User: What surface does this antibody Fv cover on its target, a DUF2019 domain-containing protein from Bacteroidota?

Target: MTDPIQEYIRLACEHGECILNGDSKKGNKIHKALMKSINQIRKGTSETREAFYQLLNHNNDSVKIWTSTALLATLEREAVLALETIAQNNKDIFSLTASGTLDCWNKGILTHILDWRQSETAD

Starting design: VH: DVQLVESGGGLVQPGGSRKLSCSASGFTLSKYWMHWVRQAPEKGLEWVAYIQAVSGKKYYADTVKGRFTISRDDPKNTLFLQMTSLRSEDTAMYYCVRDDRIYSGVGLDFWGQGTTLTVSS VL: DIVMTQATSSVPVTPGESVSISCRSSKSLKNRLGNTLLYWFLQRPGQSPQLLIYRATNRFSGVPDRFSGSGSGTAFTLTISRLEAEDVGVYYCMQDLEDPYTFGAGTKLELK

Modelled complex:
């Protein structure tokens, strides 16, 4: 049986590799799969959601960014801290992504980015 | 050496304004969450405000909301507290406090020596 | 707002003894990540506060091992073993689980 948390971690790590490799076609497919995965986790058991919260401490930067961005509205303090930690690591694409996410969040314009995490409008 | 030096206190009349400064050395102030905490004479500690490091988002105690503004000047490595509509209840020692949760996970780890504000008619 | 209660305002002490200081919170200080967000500070006479304990049980760097924190949920204790004269002052508990950060009223240790 596939653990939804382990599947999410696998997808987020693969997405991170696509960012590093510049493989936008594969990255876009994985992005869609990640949005579905997050929605499944949100609708899952409380045990599954608590396991997802713990991924804010994951050692992979792509997992941390995906998880913290998904949790900004729910666990703001913890998500901001995770993003600030990445933003201060210096000199890679993930630190720039984290900085940009925080800037958009502070300005109240992140709603366009958050819309990719909502259920499909056809629901 | 880490050092925080507050200044700008003194005597102010009710309804007046004052800007407190906190000069930081030995670390880059904008990389840390920074706080103001105050202590009325012979009283306990009261948190006043903080500013987050990267996001720059600001939070205030209800007792000062709308009257006080926390800010910083990153090139000068300096934290500020702009205070307006001062009341006698604002009389206190004001401390500049560093929060090292980003690097070590330890909040409120370094405190300045404070600057005294007295609001008296 | 989370209310932090230190029921005892003053404790007369003698060097060499062990003393415990209690703090209670109006709600659990455990966050969703499993951390207990309780802090202890000491303010010696004429000085600014200094951090002793973070996350309920961890000694801050440079704090002697005679200081120990314990407790969870809503009830917390700071214990000072083999108290020294320099340990006199006011001890504050604080929470940073939620904004606003809130402190207890303080417990003063005074030499007998």
């Amino acid at each position: 049986m596939t653990d939804p948390i382990q599947e999410y971690i696998r997808l987020a790590c693969e997405h991170g590799e696509c960012i590093l490799n510049g493989d936008s076609k594969k990255g876009n497919k994985i992005h869609k799969a990640l949005m579905k995965s997050i929605n499944q986790i949100r609708k899952g058991t409380s045990e599954t959601r608590e396991a997802f919260y713990q991924l804010l401490n994951h050692n992979n930067d792509s997992v941390k960014i995906w998880t913290s961005t998904a949790l900004l509205a729910t666990l703001e303090r913890e998500a901001v801290l995770a993003l600030e930690t990445i933003a201060q690591n210096n000199k890679d694409i993930f630190s720039l992504t984290a900085s940009g996410t925080l800037d958009c969040w502070n300005k109240g314009i992140l709603t366009h980015i958050l819309d990719w995490r909502q259920s499909e409008t056809a629901d | 050496d880490v050092q925080l030096v507050e200044s700008g206190g003194g005597l102010v009349q009710p309804g007046g304004s004052r800007k407190l400064s906190c000069s930081a050395s030995g670390f880059t102030l904008s990389k840390y969450w920074m706080h103001w905490v105050r202590q009325a004479p012979e009283k306990g500690l009261e948190w006043v405000a903080y500013i987050q490091a990267v996001s720059g988002k600001k939070y205030y105690a209800d007792t000062v909301k709308g009257r006080f503004t926390i800010s910083r000047d990153d090139p000068k490595n300096t934290l500020f507290l702009q205070m307006t509509s001062l009341r006698s209840e604002d009389t206190a020692m004001y401390y500049c406090v560093r929060d090292d949760r980003i690097y070590s996970g330890v909040g409120l780890d370094f405190w300045g020596q404070g600057t005294t504000l007295t609001v008296s008619s | 707002d989370i209310v932090m209660t230190q029921a005892t305002s003053s404790v007369p002490v003698t060097p060499g003894e062990s003393v415990s200081i209690s703090c209670r919170s109006s709600k659990s200080l455990k966050n969703r990540l499993g951390n207990t967000l309780l802090y202890w500070f000491l303010q010696r006479p004429g000085q600014s506060p200094q951090l002793l304990i973070y996350r309920a049980t961890n000694r801050f760097s440079g704090v002697p091992d005679r200081f120990s924190g314990s407790g969870s949920g809503t009830a917390f204790t700071l214990t000072i073993s083999r108290l020294e004269a320099e340990d006199v002052g006011v001890y504050y508990c604080m929470q940073d689980l939620e904004d606003p950060y809130t402190f207890g009223a303080g417990t003063k240790l005074e030499l007998k």

Expert: It covers a mostly helical face, where the target's charged Glu76, Arg77 and Glu84 lie beside Leu81 and Gln88. VH takes most of this patch, while VL shares Arg77 and reaches Tyr53, Gln54 and Glu78. Numbering is sequential along each chain. The structures and outcomes are all predictions, with no experiments behind them.

User: Does VH p.Ala53Arg improve complementarity at the interface?

Expert: No, predicted binding worsens greatly. VH Ala53 hydrogen-bonds through its backbone to target Glu84, whereas the variant has no reliable pose. Arginine may be too bulky here, despite its complementary charge.

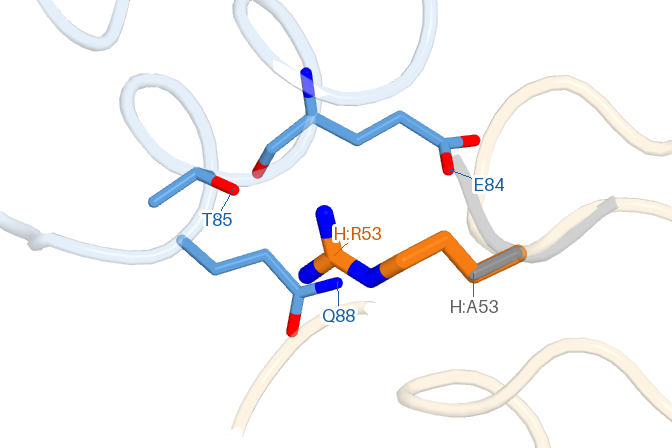
VH p.Ala53Arg laid onto the earlier pose, with the old side chain gray, the new one orange, and target Glu84, Thr85 and Gln88 blue. In every panel, a dashed line is a polar contact in that particular model; only those that persist from model to model count as bonds in the text.

User: Would VH p.Tyr50Ala/p.Val54Ala/p.Lys57Arg/p.Tyr59Leu help or hurt the interaction?

Expert: Hurt, and badly, by prediction. Beforehand, VH Val54 rests against target Glu84, Ala87, Gln88 and Leu102, and VH Tyr50 grazes Arg77. Target Glu76 takes a salt bridge from VH Lys57 and a hydrogen bond from VH Tyr59. The variant cannot be placed confidently, and no single mutation can be blamed.

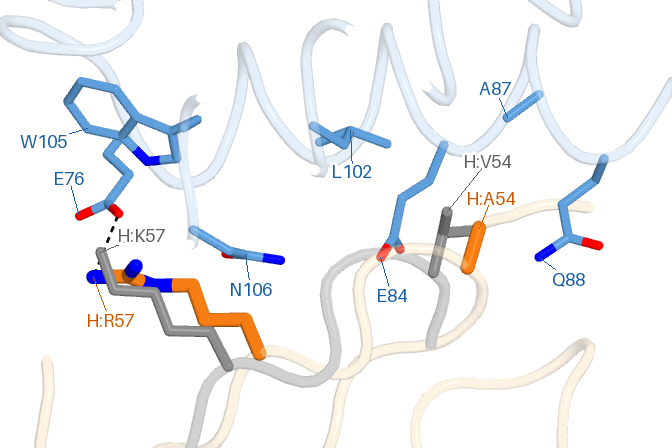
VH p.Val54Ala/p.Lys57Arg near target Glu76, Glu84, Gln88 and Leu102.

User: Comment on whether VL p.Leu33Val favours or disfavours binding.

Expert: It strongly disfavours modelled binding. This CDR-L1 leucine lies against target Tyr53, Gln54 and Glu78. The shorter, beta-branched valine may not reach them, though its pose is too uncertain to tell.

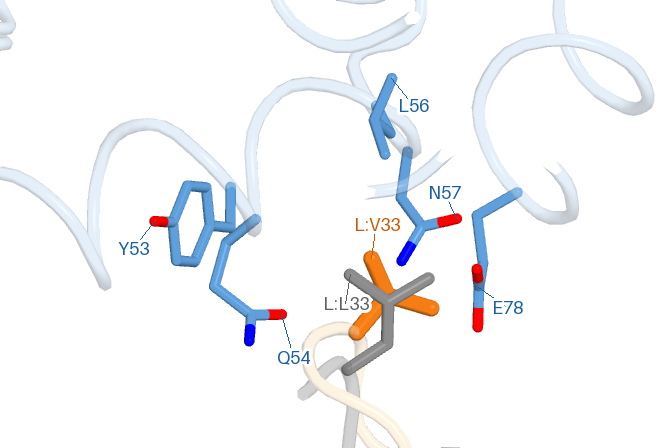
VL p.Leu33Val beside target Tyr53, Gln54 and Glu78.

User: Is VH p.Trp33Gly deleterious to binding?

Expert: Yes, it is predicted to be severely deleterious. The CDR-H1 tryptophan presses against target Arg77 and Glu84 and hydrogen-bonds to the latter. Glycine has neither the broad ring nor its NH donor, probably explaining why no convincing complex emerges.

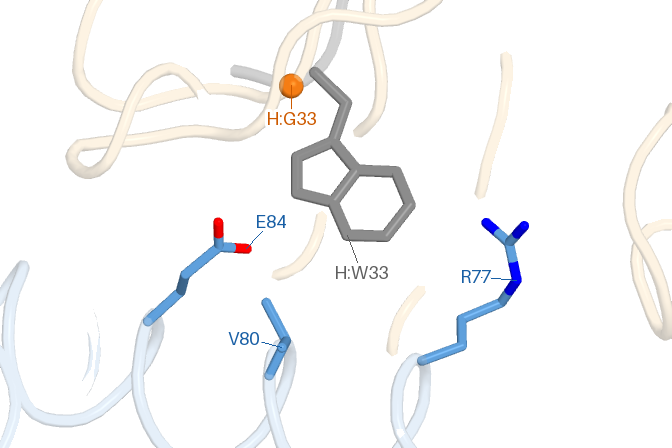
VH p.Trp33Gly with target Arg77, Val80 and Glu84.

User: Assess whether the VL p.Arg32Gly variant is likely to gain or lose affinity.

Expert: Likely to gain a great deal of predicted affinity, and it replaces the start as the running best. The arginine leans on target Tyr53 and Leu75, with a backbone hydrogen bond to Gln54; glycine only brushes them. However, VH Ser55 adds a hydrogen bond to target Glu84, VH Ile102 meets Gln88, and VL Asn31 meets Glu78. A smaller, more flexible residue may let the Fv settle better.

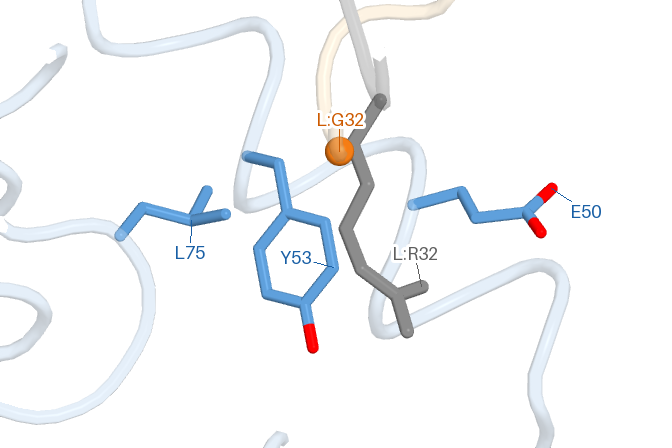
VL p.Arg32Gly near target Glu50, Tyr53 and Leu75.

User: Does VH p.Gln52Arg improve complementarity?

Expert: No, computed binding is essentially unchanged, so the running best stays. Glutamine skims target Val80 and Glu84, while arginine packs against Val80 and forms a salt bridge with Glu76. It also nears the positive Arg77, and backbone hydrogen bonds to Glu84 and Gln88 disappear elsewhere, perhaps cancelling the gains.

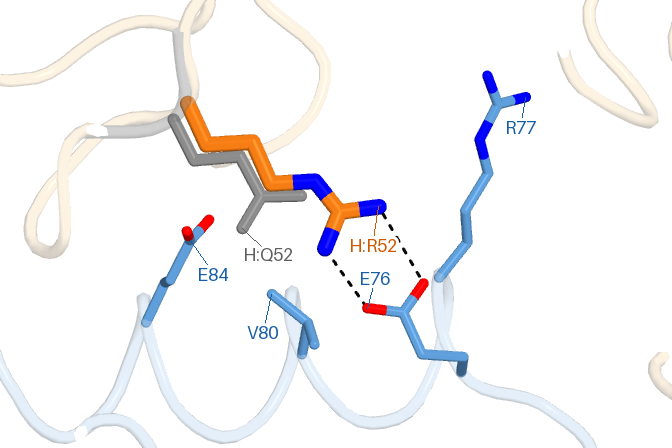
VH p.Gln52Arg among target Glu76, Arg77, Val80 and Glu84.

User: Would VL p.Glu98Asp help or hurt?

Expert: Neither, really, in the model, and it is set aside. Both acids only graze target Arg77, so shortening the side chain plausibly matters little.

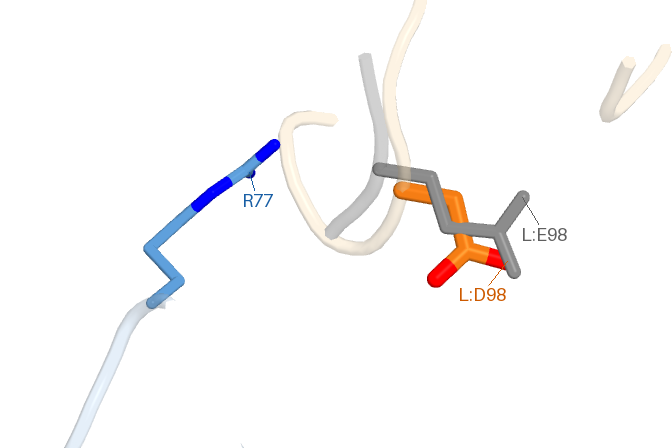
VL p.Glu98Asp beside target Arg77.

User: Comment on whether VH p.Lys31Thr favours or disfavours binding.

Expert: It sharply disfavours predicted binding. Threonine keeps lysine's packing against target Gln88 but loses the backbone hydrogen bond to it, and VH Ser55 loses a hydrogen bond to Glu84. Beta-branching may shift the CDR-H1 backbone.

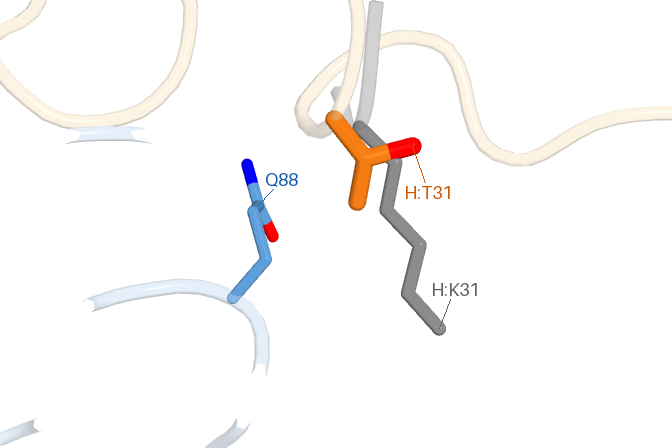
VH p.Lys31Thr with target Gln88.

User: Is VH p.Tyr50Phe/p.Lys57Gln together with VL p.Leu97Phe/p.Glu98Ser deleterious?

Expert: Yes, the computed loss is large. VH Lys57 pairs with target Glu76 and lies against Asn106, while the other three residues lightly touch Arg77. Losing the salt bridge could contribute, but with simultaneous mutations and no trustworthy pose, the cause stays open.

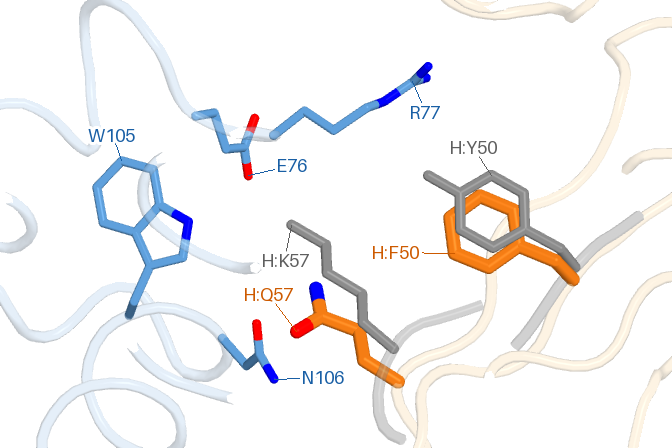
VH p.Tyr50Phe/p.Lys57Gln laid onto the earlier pose, near target Glu76, Arg77, Trp105 and Asn106.

User: Assess whether VH p.Ala53Thr is likely to gain or lose affinity.

Expert: A gain is expected, making this the running best. In place of alanine's backbone bond to target Glu84, threonine packs against that residue and hydrogen-bonds to Gln88. VH Trp33 also reaches target Leu81, although VH Val54 and Ser55 lose their hydrogen bonds to Glu84. The site seems to have room for a small polar group, though not for arginine.

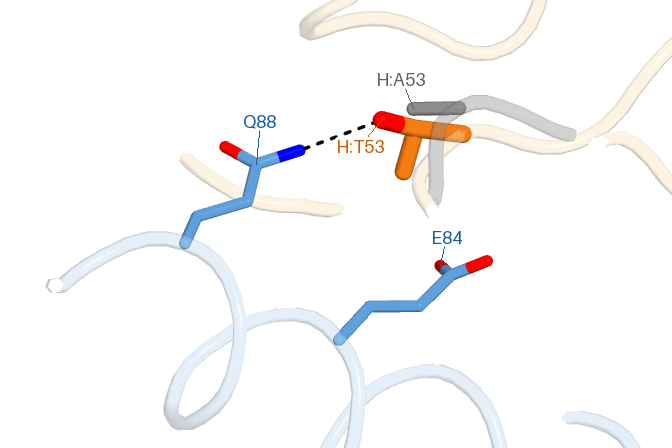
VH p.Ala53Thr beside target Glu84 and Gln88.

User: Does VH p.Arg101Ile improve complementarity?

Expert: No, modelled binding worsens. Isoleucine keeps this CDR-H3 position against target Leu81 and removes a positive charge near Arg77, which looks attractive. Yet VH Lys57 loses its salt bridge to Glu76, and packing against target Leu102 and Glu84 thins, which may outweigh that relief.

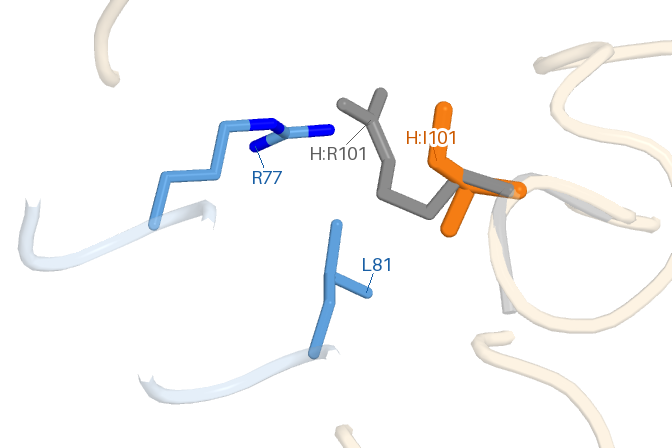
VH p.Arg101Ile with target Arg77 and Leu81.

User: Would VH p.Tyr59Leu alone help or hurt?

Expert: Help, according to the prediction, and it joins the running best. By now the tyrosine only brushes target Glu76, and leucine makes no lasting contact. The benefit may be indirect, as VH Ser55 gains a hydrogen bond to target Asn106 and VL Asn31 settles against Glu78.

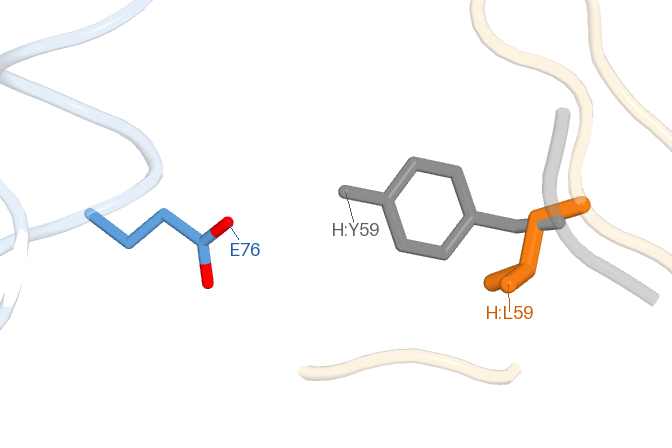
VH p.Tyr59Leu near target Glu76.

User: Comment on whether VH p.Lys31Arg/p.Gln52Arg/p.Arg101Ile with VL p.Glu98Asp favours or disfavours binding.

Expert: It favours predicted binding, and all four mutations carry forward. VH Arg31 keeps lysine's contacts with target Gln88 and adds a hydrogen bond. VH Arg52 replaces glancing contacts with a salt bridge to Glu76 and packing against Val80. VH Ile101 holds Leu81 without repelling Arg77, which gains contacts from VH Trp33 and VL Tyr101, while VL Asp98 has no steady partner.

Separately, on earlier designs, the last three mutations are neutral or harmful. Perhaps a positive charge at VH 52 pays once the one at VH 101 is gone, but VH p.Lys31Arg is untested alone, so credit cannot be assigned.

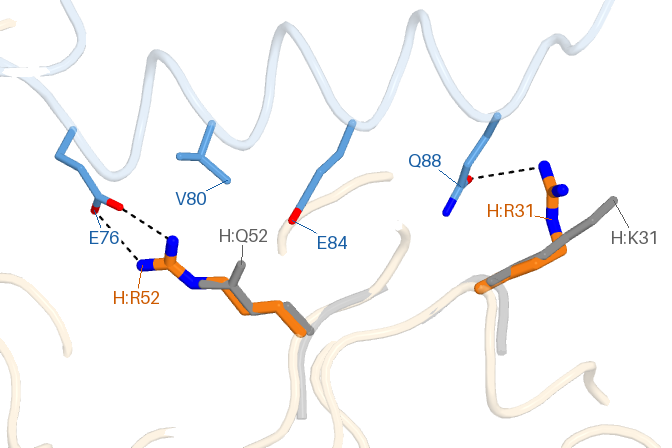
VH p.Lys31Arg/p.Gln52Arg with target Glu76, Val80, Glu84 and Gln88.

User: Is VH p.Val106Thr deleterious?

Expert: No, it is predicted to be neutral, and the running best stands. Neither residue steadily touches the target. Some contacts lapse elsewhere, including VH Lys57's salt bridge to Glu76, so contacts do not fully explain the tie.

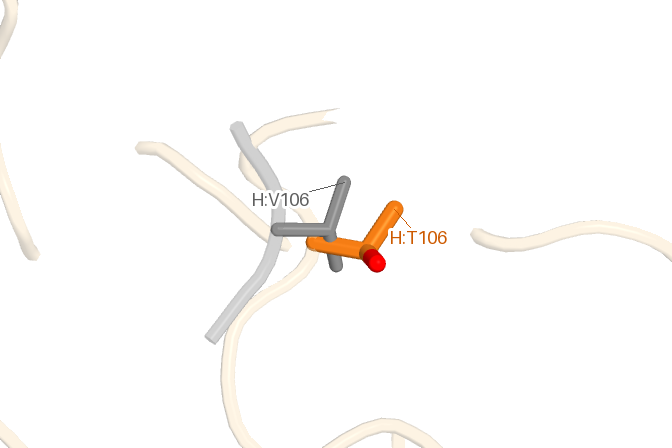
VH p.Val106Thr, with no target residue near enough to draw.

User: Which design is best overall?

Expert: The one carrying VH p.Lys31Arg/p.Gln52Arg/p.Ala53Thr/p.Tyr59Leu/p.Arg101Ile and VL p.Arg32Gly/p.Glu98Asp. Its predicted binding is far better than the start's, with a confidently modelled interface.

Final design: VH: DVQLVESGGGLVQPGGSRKLSCSASGFTLSRYWMHWVRQAPEKGLEWVAYIRTVSGKKLYADTVKGRFTISRDDPKNTLFLQMTSLRSEDTAMYYCVRDDIIYSGVGLDFWGQGTTLTVSS VL: DIVMTQATSSVPVTPGESVSISCRSSKSLKNGLGNTLLYWFLQRPGQSPQLLIYRATNRFSGVPDRFSGSGSGTAFTLTISRLEAEDVGVYYCMQDLDDPYTFGAGTKLELK

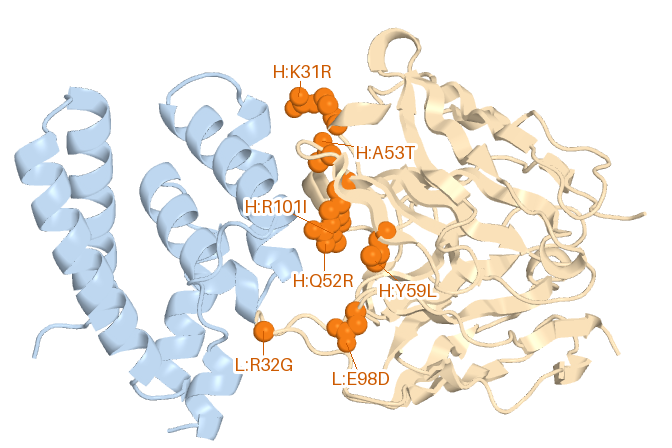
The final complex, with the target pale blue, the binder pale orange and side chains differing from the start as orange spheres.

User: What does this target want from a binder?

Expert: The predictions favour hydrophobic packing edged by polar partners. Tryptophan at VH 33 spans target Arg77, Leu81 and Glu84, valine at VH 54 reaches Ala87 and Leu102, and leucine at VL 33 covers Tyr53, Gln54 and Glu78, with glycine beside it at VL 32. Target Gln88 takes hydrogen bonds from VH Arg31, Thr53 and Tyr103. Positive side chains at VH 52 and 57 meet Glu76, in combination with a nonpolar VH 101 on Leu81, while VL Asp96 and Tyr101 hydrogen-bond to Arg77. Leucine is favoured at VH 59, apparently indirectly.

They disfavour shrinking VH Trp33 or VL Leu33, bulky arginine at VH 53, threonine at VH 31, and swapping VH Arg101 for isoleucine on its own.